# Varying a nanobody against Chlamydomonas MED31

The target was Chlamydomonas MED31, subunit 31 of the Mediator complex that helps regulate transcription by RNA polymerase II. The site was a mostly helical surface, with aromatic and aliphatic side chains among polar and charged ones.

Target sequence: MTPDVMDIDSNQRRRCGEMETGCSNHQRAVIELEFVQCLANPHYLNWLAQNRYFEDQAFCNYLAYLQYWRQPEYSKFIQYPHCLFFLELVQSSEFRKAVANNLVSDFIHTQQYNFWKNYAVNRANEAV

Starting nanobody: EVQLVESGGGLVQAGGSLRLSCVASGITVEDYIMAWYRQPPGNERDWVATIFGSLTFYADSVKGRFTVSRDNAKNTLYLQMNSLEPEDTATYYCWDFKNDIWGQGTLVTVSS

Computed backbone of the complex, before any changes:
């Protein structure tokens, strides 16, 4: 496996899941961070699956490369903690297939909604 | 108040088996997304397994050897660990996705 970052002009579109090549290391990290955090959205994961992004080996290799955001020096910048959980799950082909089912993405969404509803309360209780 | 308490860790020889338990209080474990993680000595916390309604997912390093399950009547999540290897030595944590709550961990040591 060869991570190949080319410093050339690119027609690749800037979207969640697409990265502009030729960026500085800082600009690339900002774009990667934005994309990694999109993975916290189960409807986005569902959309990626249904639009066959997980069938693209280059995209799957990119998801594996992004696991470096789990290291402490990078994870401290994460604002949406579920994104790292899903970054690990999407390495599973079984999960990639499962999340194409709308019922699965809706189930995740329901669990996340309850997480966010409780988030401020949980953080306030931790301060005590 | 939500709490998760792991137990069942200990010293076991390579090739052996252990079953870890994670007892939840303040929540019901039925149909929750829950996971097991492990932290080897001196290393980062690694994902092991996730239970997701009736679906289960495993890290490649444990697939075929570990099984995650739950008992809703006992409000308990389990990790059955078979064919243990020295590389499985770690503190094992359960994690509740919904509330972002971790247990205190249970130490598993696999001797060669």
């Amino acid at each position: 496996m060869t991570p190949d970052v080319m410093d050339i002009d690119s027609n690749q579109r800037r979207r969640c899941g697409e990265m502009e090549t030729g960026c500085s290391n800082h600009q690339r990290a900002v774009i990667e961070l934005e994309f990694v955090q999109c993975l916290a959205n189960p409807h986005y994961l569902n959309w990626l699956a249904q639009n066959r992004y997980f069938e693209d080996q280059a995209f799957c290799n990119y998801l594996a490369y992004l696991q470096y955001w789990r290291q402490p020096e990078y994870s401290k910048f994460i604002q949406y903690p579920h994104c790292l959980f899903f970054l690990e799950l999407v390495q599973s082909s079984e999960f990639r297939k499962a999340v194409a089912n709308n019922l699965v993405s809706d189930f995740i969404h329901t669990q996340q909604y309850n997480f966010w509803k409780n988030y401020a309360v949980n953080r306030a209780n931790e301060a005590v | 108040e939500v709490q998760l308490v792991e137990s069942g860790g200990g010293l076991v020889q390579a090739g052996g088996s252990l079953r870890l338990s994670c007892v939840a209080s303040g929540i019901t474990v039925e149909d929750y997304i829950m996971a097991w993680y492990r932290q080897p000595p001196g290393n980062e916390r690694d994902w092991v397994a996730t239970i997701f309604g009736s679906l289960t997912f495993y890290a490649d390093s444990v697939k075929g050897r570990f099984t995650v399950s739950r008992d809703n009547a006992k409000n308990t999540l389990y990790l059955q660990m078979n064919s243990l290897e020295p590389e499985d030595t770690a503190t094992y944590y359960c994690w509740d996705f919904k509330n972002d709550i971790w247990g205190q961990g249970t130490l598993v040591t696999v001797s060669s």

All structures and binding outcomes here were computed by a model, and none was measured. Residues are numbered sequentially along each chain, without an antibody numbering scheme. Each candidate was built from and compared with the reference, meaning the best design so far.

## 1. I33W and F52R

Predicted binding was far weaker with I33W and F52R, and the start remained the reference. Binder I33 in CDR1 had rested against target F107, I108 and Q111, and binder F52 in CDR2 against target V104, F107 and I108. The candidate could not be placed reliably. Added bulk or charge may have disturbed this largely nonpolar patch.

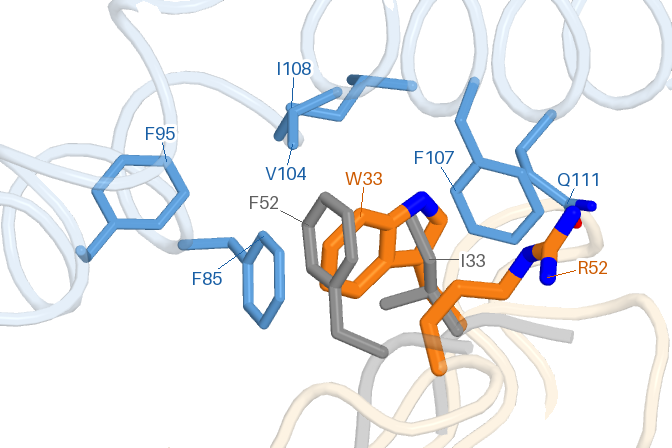
I33W and F52R near target V104, F107, I108 and Q111, with old side chains gray, new ones orange and target residues blue. These views use one predicted model apiece and draw its polar contacts as dashes; the description keeps to bonds found in a majority of the models.

## 2. F57L, W95F and F97L

The candidate with F57L, W95F and F97L scored far below the reference and was dropped. Binder F57 in CDR2 had covered target L89, E94, F95 and A98. In CDR3, W95 had met target F85, while F97 lay among target H82, F85, F86, Q111 and Q112. No dependable complex emerged, perhaps because the smaller side chains left gaps.

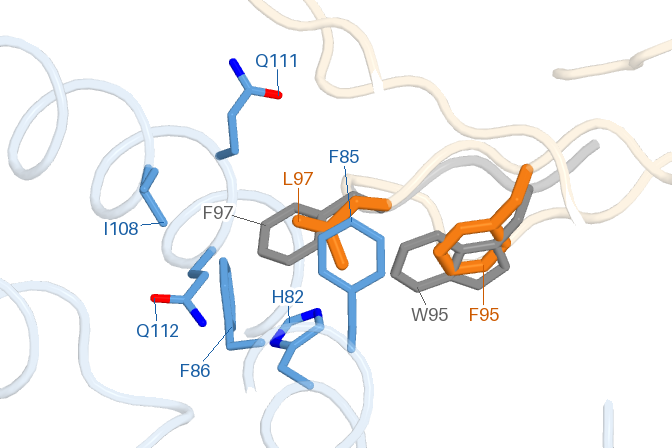
F97L and W95F with target H82, F85, F86 and Q112.

## 3. Y32L

Y32L, in CDR1, was predicted to bind far worse and was not kept. The tyrosine had only grazed target Q111, so direct contacts did not explain why the leucine variant lacked a clear binding position. An effect on loop shape was one possibility.

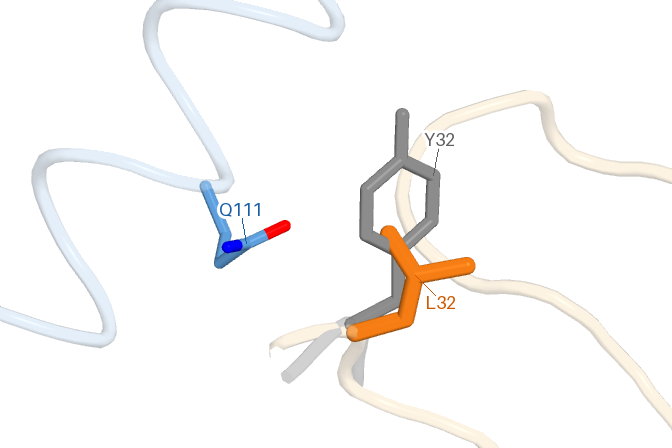
Y32L beside target Q111.

## 4. T50W, F97Y and D100W

Together, T50W, F97Y and D100W scored below the reference and were set aside. In CDR2, W50 pressed on target F85, F86 and L89, where threonine had made little contact. Binder Y97 hydrogen-bonded to target H82 but no longer packed against F85, Q111 or Q112. In CDR3, W100 reached target P81, H82 and F85, giving up F115 and a salt bridge to R123. Contacts shifted elsewhere too, suggesting that the larger rings displaced the binder.

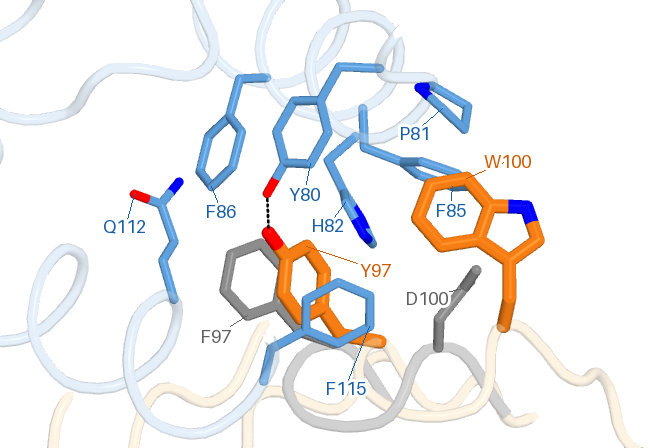
F97Y and D100W with target P81, H82, F85, F86 and F115.

## 5. D31Y and F52W

D31Y with F52W made predicted binding much weaker, leaving the reference in place. Binder D31 in CDR1 had hydrogen-bonded to target Q111 through its backbone, which tyrosine could in principle also do. Tryptophan may have been too large beside target V104, F107 and I108, but no reliable structure resulted and neither change was tested alone.

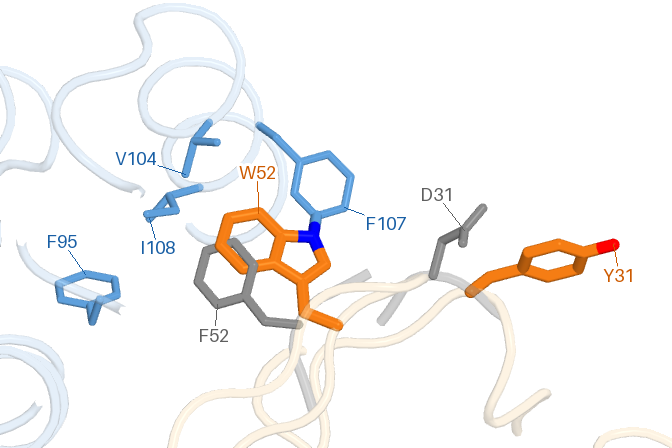
F52W and D31Y with target F95, V104, F107 and I108.

## 6. Y32N and K98W

The pair Y32N and K98W was predicted to bind worse and was discarded. Binder residue 32 still only brushed target Q111. In CDR3, K98 had touched target N114 and shared a backbone hydrogen bond with F115, whereas W98 lay against target Q111 and F115 without that bond. Binder I33 also lost target I108, and binder N99 its bond to target N118, so the new packing may have cost more than it added.

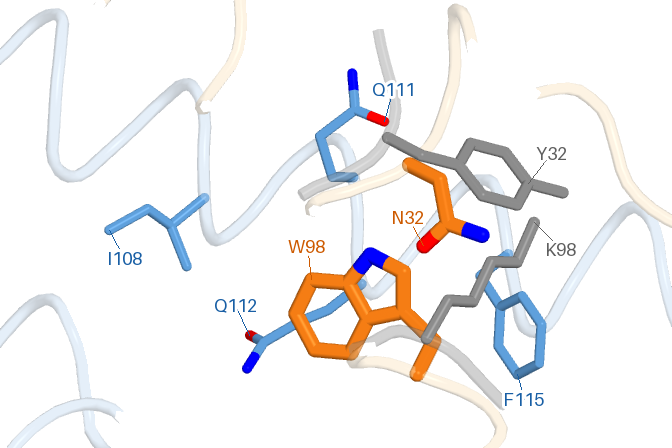
K98W and Y32N with target I108, Q111, Q112 and F115.

## 7. K98Y

K98Y scored about level with the reference, so lysine stayed. The tyrosine contacted target Q111, N114 and F115 and hydrogen-bonded to N118 and the backbone of N114. However, the backbone bond to target F115 disappeared, as did binder N99's bonds to target N118 and N122. Gains and losses apparently cancelled.

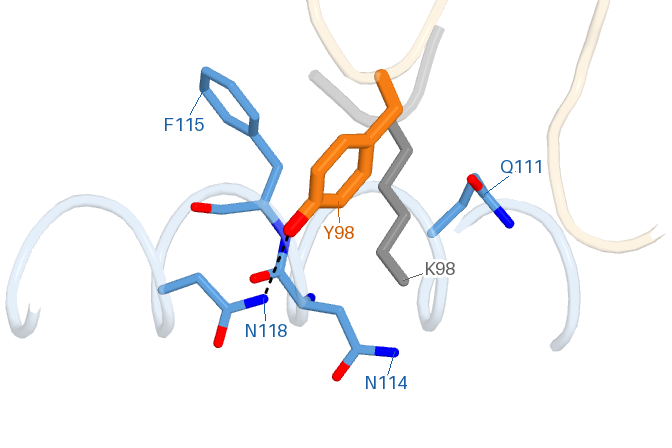
K98Y among target Q111, N114, F115 and N118.

## 8. G53K and D100L

With G53K and D100L, predicted binding was far weaker, and neither was kept. Binder G53 in CDR2 had made no consistent contact, while D100 had met target F115 and R123. The candidate's placement was uncertain. Removing the salt bridge could have mattered, as could putting a long, positive side chain in CDR2.

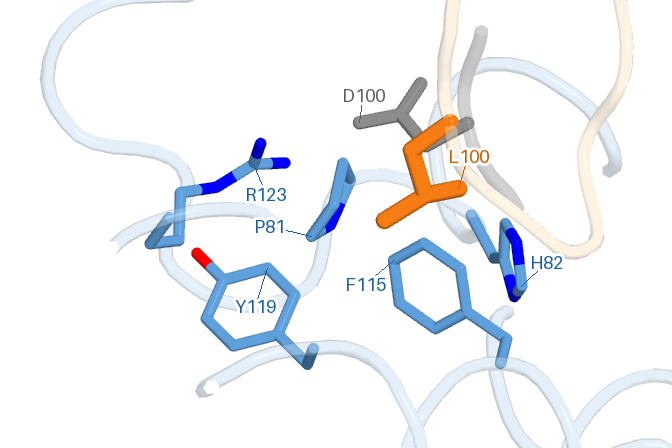
D100L with target P81, H82, F115 and R123.

## 9. Y32H and G53D

Y32H with G53D scored above the reference and replaced it. Binder H32 grazed target Q111 as tyrosine had, D53 found no steady partner, and N99 lost its backbone hydrogen bond to target N122. These contacts did not account for the gain, which could not be assigned to either change.

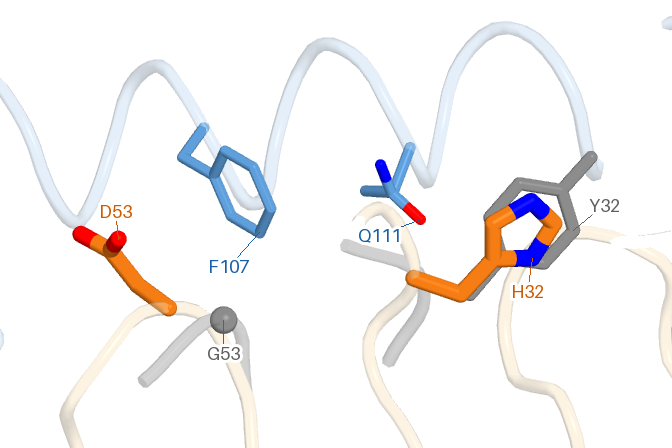
Y32H and G53D near target F107 and Q111.

## 10. H32Y and I33N

The reversion H32Y, combined with I33N, was predicted to bind far worse and was dropped. Binder I33 had packed against target F107, I108 and Q111, with a backbone hydrogen bond to Q111. No convincing complex formed. Since the start had tolerated Y32, polar asparagine against a hydrophobic patch seemed the likelier cause.

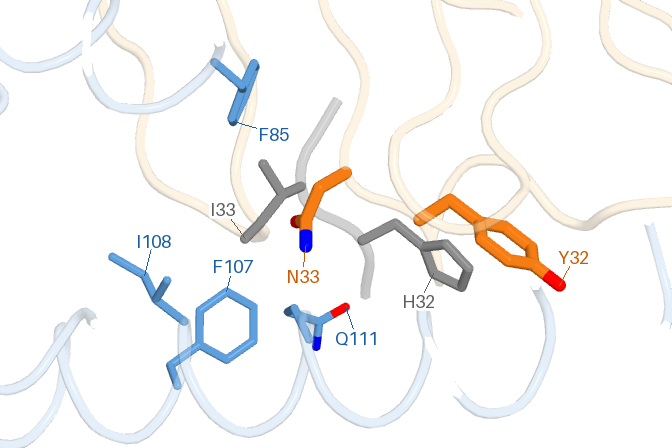
I33N and H32Y with target F85, F107, I108 and Q111.

## 11. I33V

I33V alone scored far below the reference, so isoleucine stayed. Valine is also branched and nonpolar but has one carbon fewer, and with it the model could not settle on a binding position. This suggested that the fit against target F107 and I108 depended on isoleucine's reach.

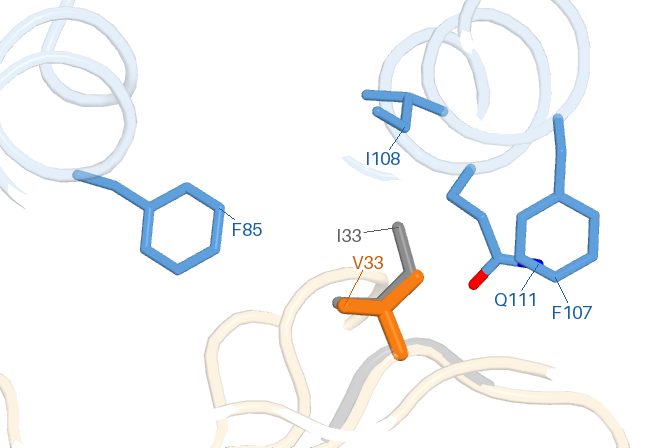
I33V beside target F85, F107, I108 and Q111.

## 12. F52M

Predicted binding was stronger with F52M, and this candidate became the reference. Methionine kept target F107 and I108 but let go of V104. Binder K98 and D100 also lost their packing against target N114 and F115, respectively. The gain therefore had no obvious new contact behind it, although a flexible nonpolar chain may have fitted the helix more easily than a rigid ring.

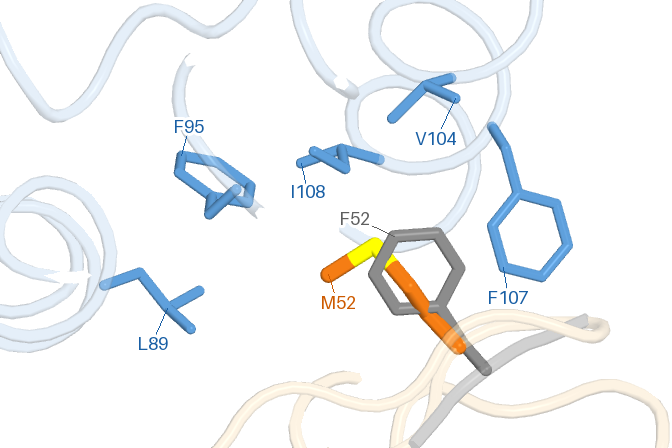
F52M with target F95, V104, F107 and I108.

## 13. I33F and F57R

The candidate carrying I33F and F57R was predicted to bind much worse and went no further. Its position on the target was unresolved. Phenylalanine may have crowded isoleucine's place by target F107 and I108. Arginine, despite nearby target E94, may have been a poor substitute for a ring against L89, F95 and A98.

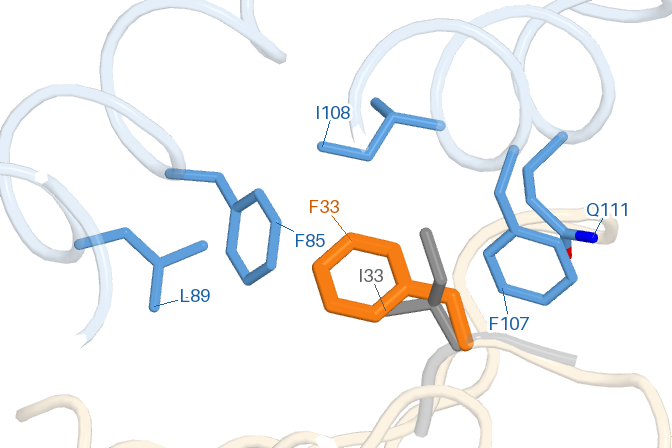
I33F with target F85, L89, F107 and I108.

## 14. T50E, F97I and N99G

T50E, F97I and N99G gave far weaker predicted binding, and the reference stood. Without a trustworthy structure, several causes remained plausible. Glutamate brought charge near target F85 and L89, and isoleucine removed the ring beside target H82, F85 and F86. Glycine may have loosened CDR3, where N99 had by then only skimmed target N114.

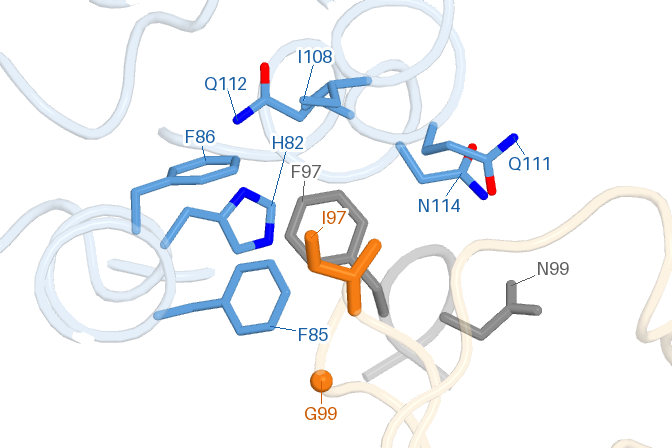
F97I and N99G with target H82, F85, F86 and N114.

## 15. H32N, I33V and K98M

The combination of H32N, I33V and K98M scored below the reference and was not adopted. Binder V33 met target F85 and F107 but lost I108 and Q111, plausibly the main cost. Binder N32 made only glancing contacts, and M98 touched target N114 in place of Q111. Binder T50 and M52 gained packing on target F85 and F95, respectively. The drop was milder than for I33V alone, but both the reference and the accompanying changes differed.

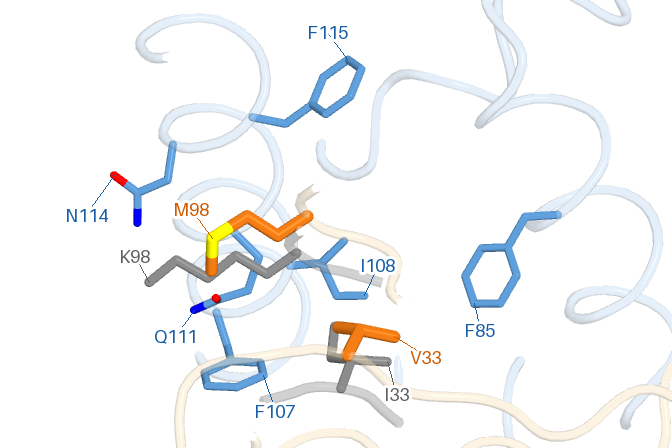
I33V and K98M with target F85, F107, I108, Q111 and N114.

## 16. D31S and F97Q

Predicted binding became far weaker with D31S and F97Q, and both were discarded. The model gave no reliable arrangement. Serine could in principle have kept the backbone bond to target Q111, so suspicion fell more on glutamine, a polar replacement for the ring against target F85 and F86.

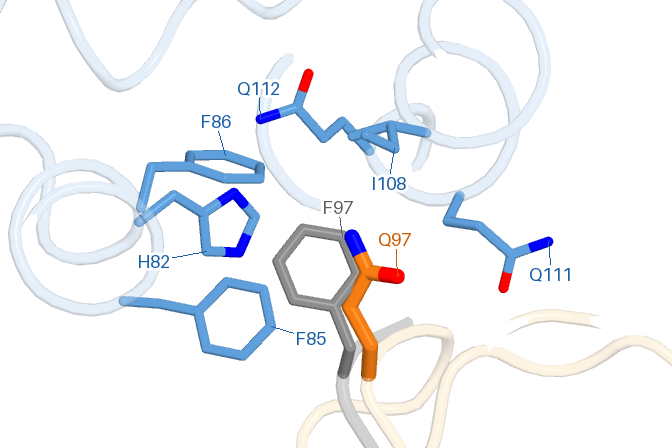
F97Q among target H82, F85, F86, Q111 and Q112.

## 17. F97K

F97K by itself scored far below the reference, and phenylalanine was retained. The lysine variant could not be positioned with confidence. A flexible, charged side chain probably could not replace a flat ring among target H82, F85 and F86, and burying it would have meant shedding water.

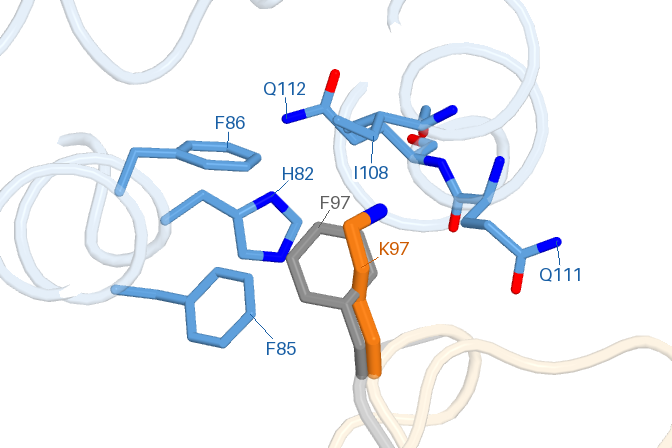
F97K among target H82, F85, F86, Q111 and Q112.

## 18. D53E

D53E left predicted binding essentially unchanged, so aspartate stayed. In this reference binder D53 lay against target F107, and glutamate did the same. With charge and contact preserved, the extra carbon seemed to matter little.

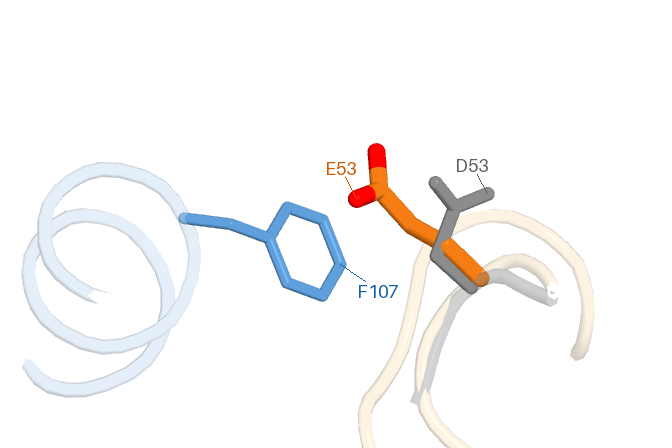
D53E beside target F107.

## 19. V29I, T50V and D100I

The candidate with V29I, T50V and D100I was predicted to bind better and became the reference. Binder residue 29 in CDR1 had no steady contact before or after. Binder V50, with a methyl replacing threonine's hydroxyl, packed against target F85. Binder I100 reached target P81 and H82, whereas D100 had by then no consistent partner.

Target H82 also gained packing from binder W95 and a hydrogen bond from the backbone of binder F97, although binder F57 lost target L89. Wider nonpolar coverage plausibly helped, but no change was isolated.

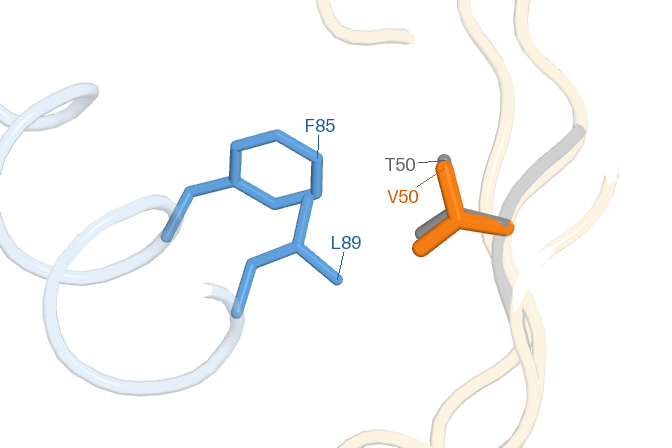
T50V near target F85 and L89.

## The best design

Candidate 19 was the best overall and scored far above the start. It carried V29I, Y32H, T50V, F52M, G53D and D100I, and its interface was modelled with confidence.

Final nanobody: EVQLVESGGGLVQAGGSLRLSCVASGITIEDHIMAWYRQPPGNERDWVAVIMDSLTFYADSVKGRFTVSRDNAKNTLYLQMNSLEPEDTATYYCWDFKNIIWGQGTLVTVSS

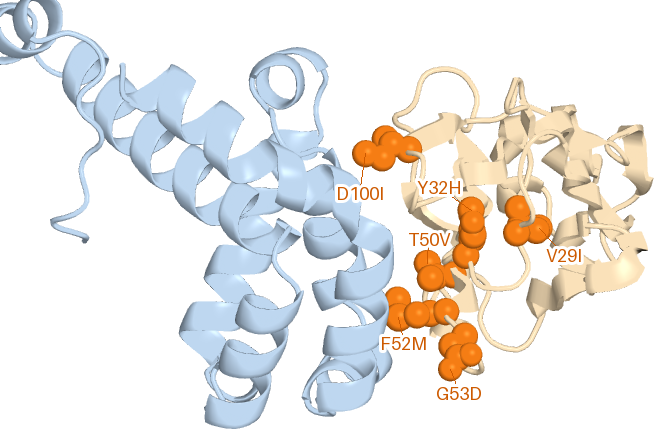
The whole final complex, with the target pale blue, the binder pale orange and side chains that differ from the start as orange spheres.

## What this target wants from a binder

The predictions favored closely fitted hydrophobic side chains on two neighboring patches. At target H82, F85 and F86, binder F97 was central, supported by W95. Every candidate replacing F97 scored lower, though only lysine was tested alone. At target F107 and I108, the preference was for isoleucine at binder position 33, where even valine fell short, and methionine over phenylalanine at 52.

Around these patches, binder F57 covered target F95 and A98, and framework W47 met target E88 and L89. The backbones of binder D31 and I33 hydrogen-bonded to target Q111, while binder D46 and K63 formed salt bridges with target R70 and E94, respectively. Binder V50 and I100 were favored as a group with I29, and H32 as a pair with D53, where glutamate served about as well.

The predictions argued against polar or charged replacements at binder positions 33 and 97, and against leucine at 32 despite that position's slight contact. Combinations that put tryptophan or a charge at 50 or 52, or removed the ring at 57, also scored lower. Extra contacts were not enough in themselves, and the model favored moderate nonpolar additions that left the central packing intact.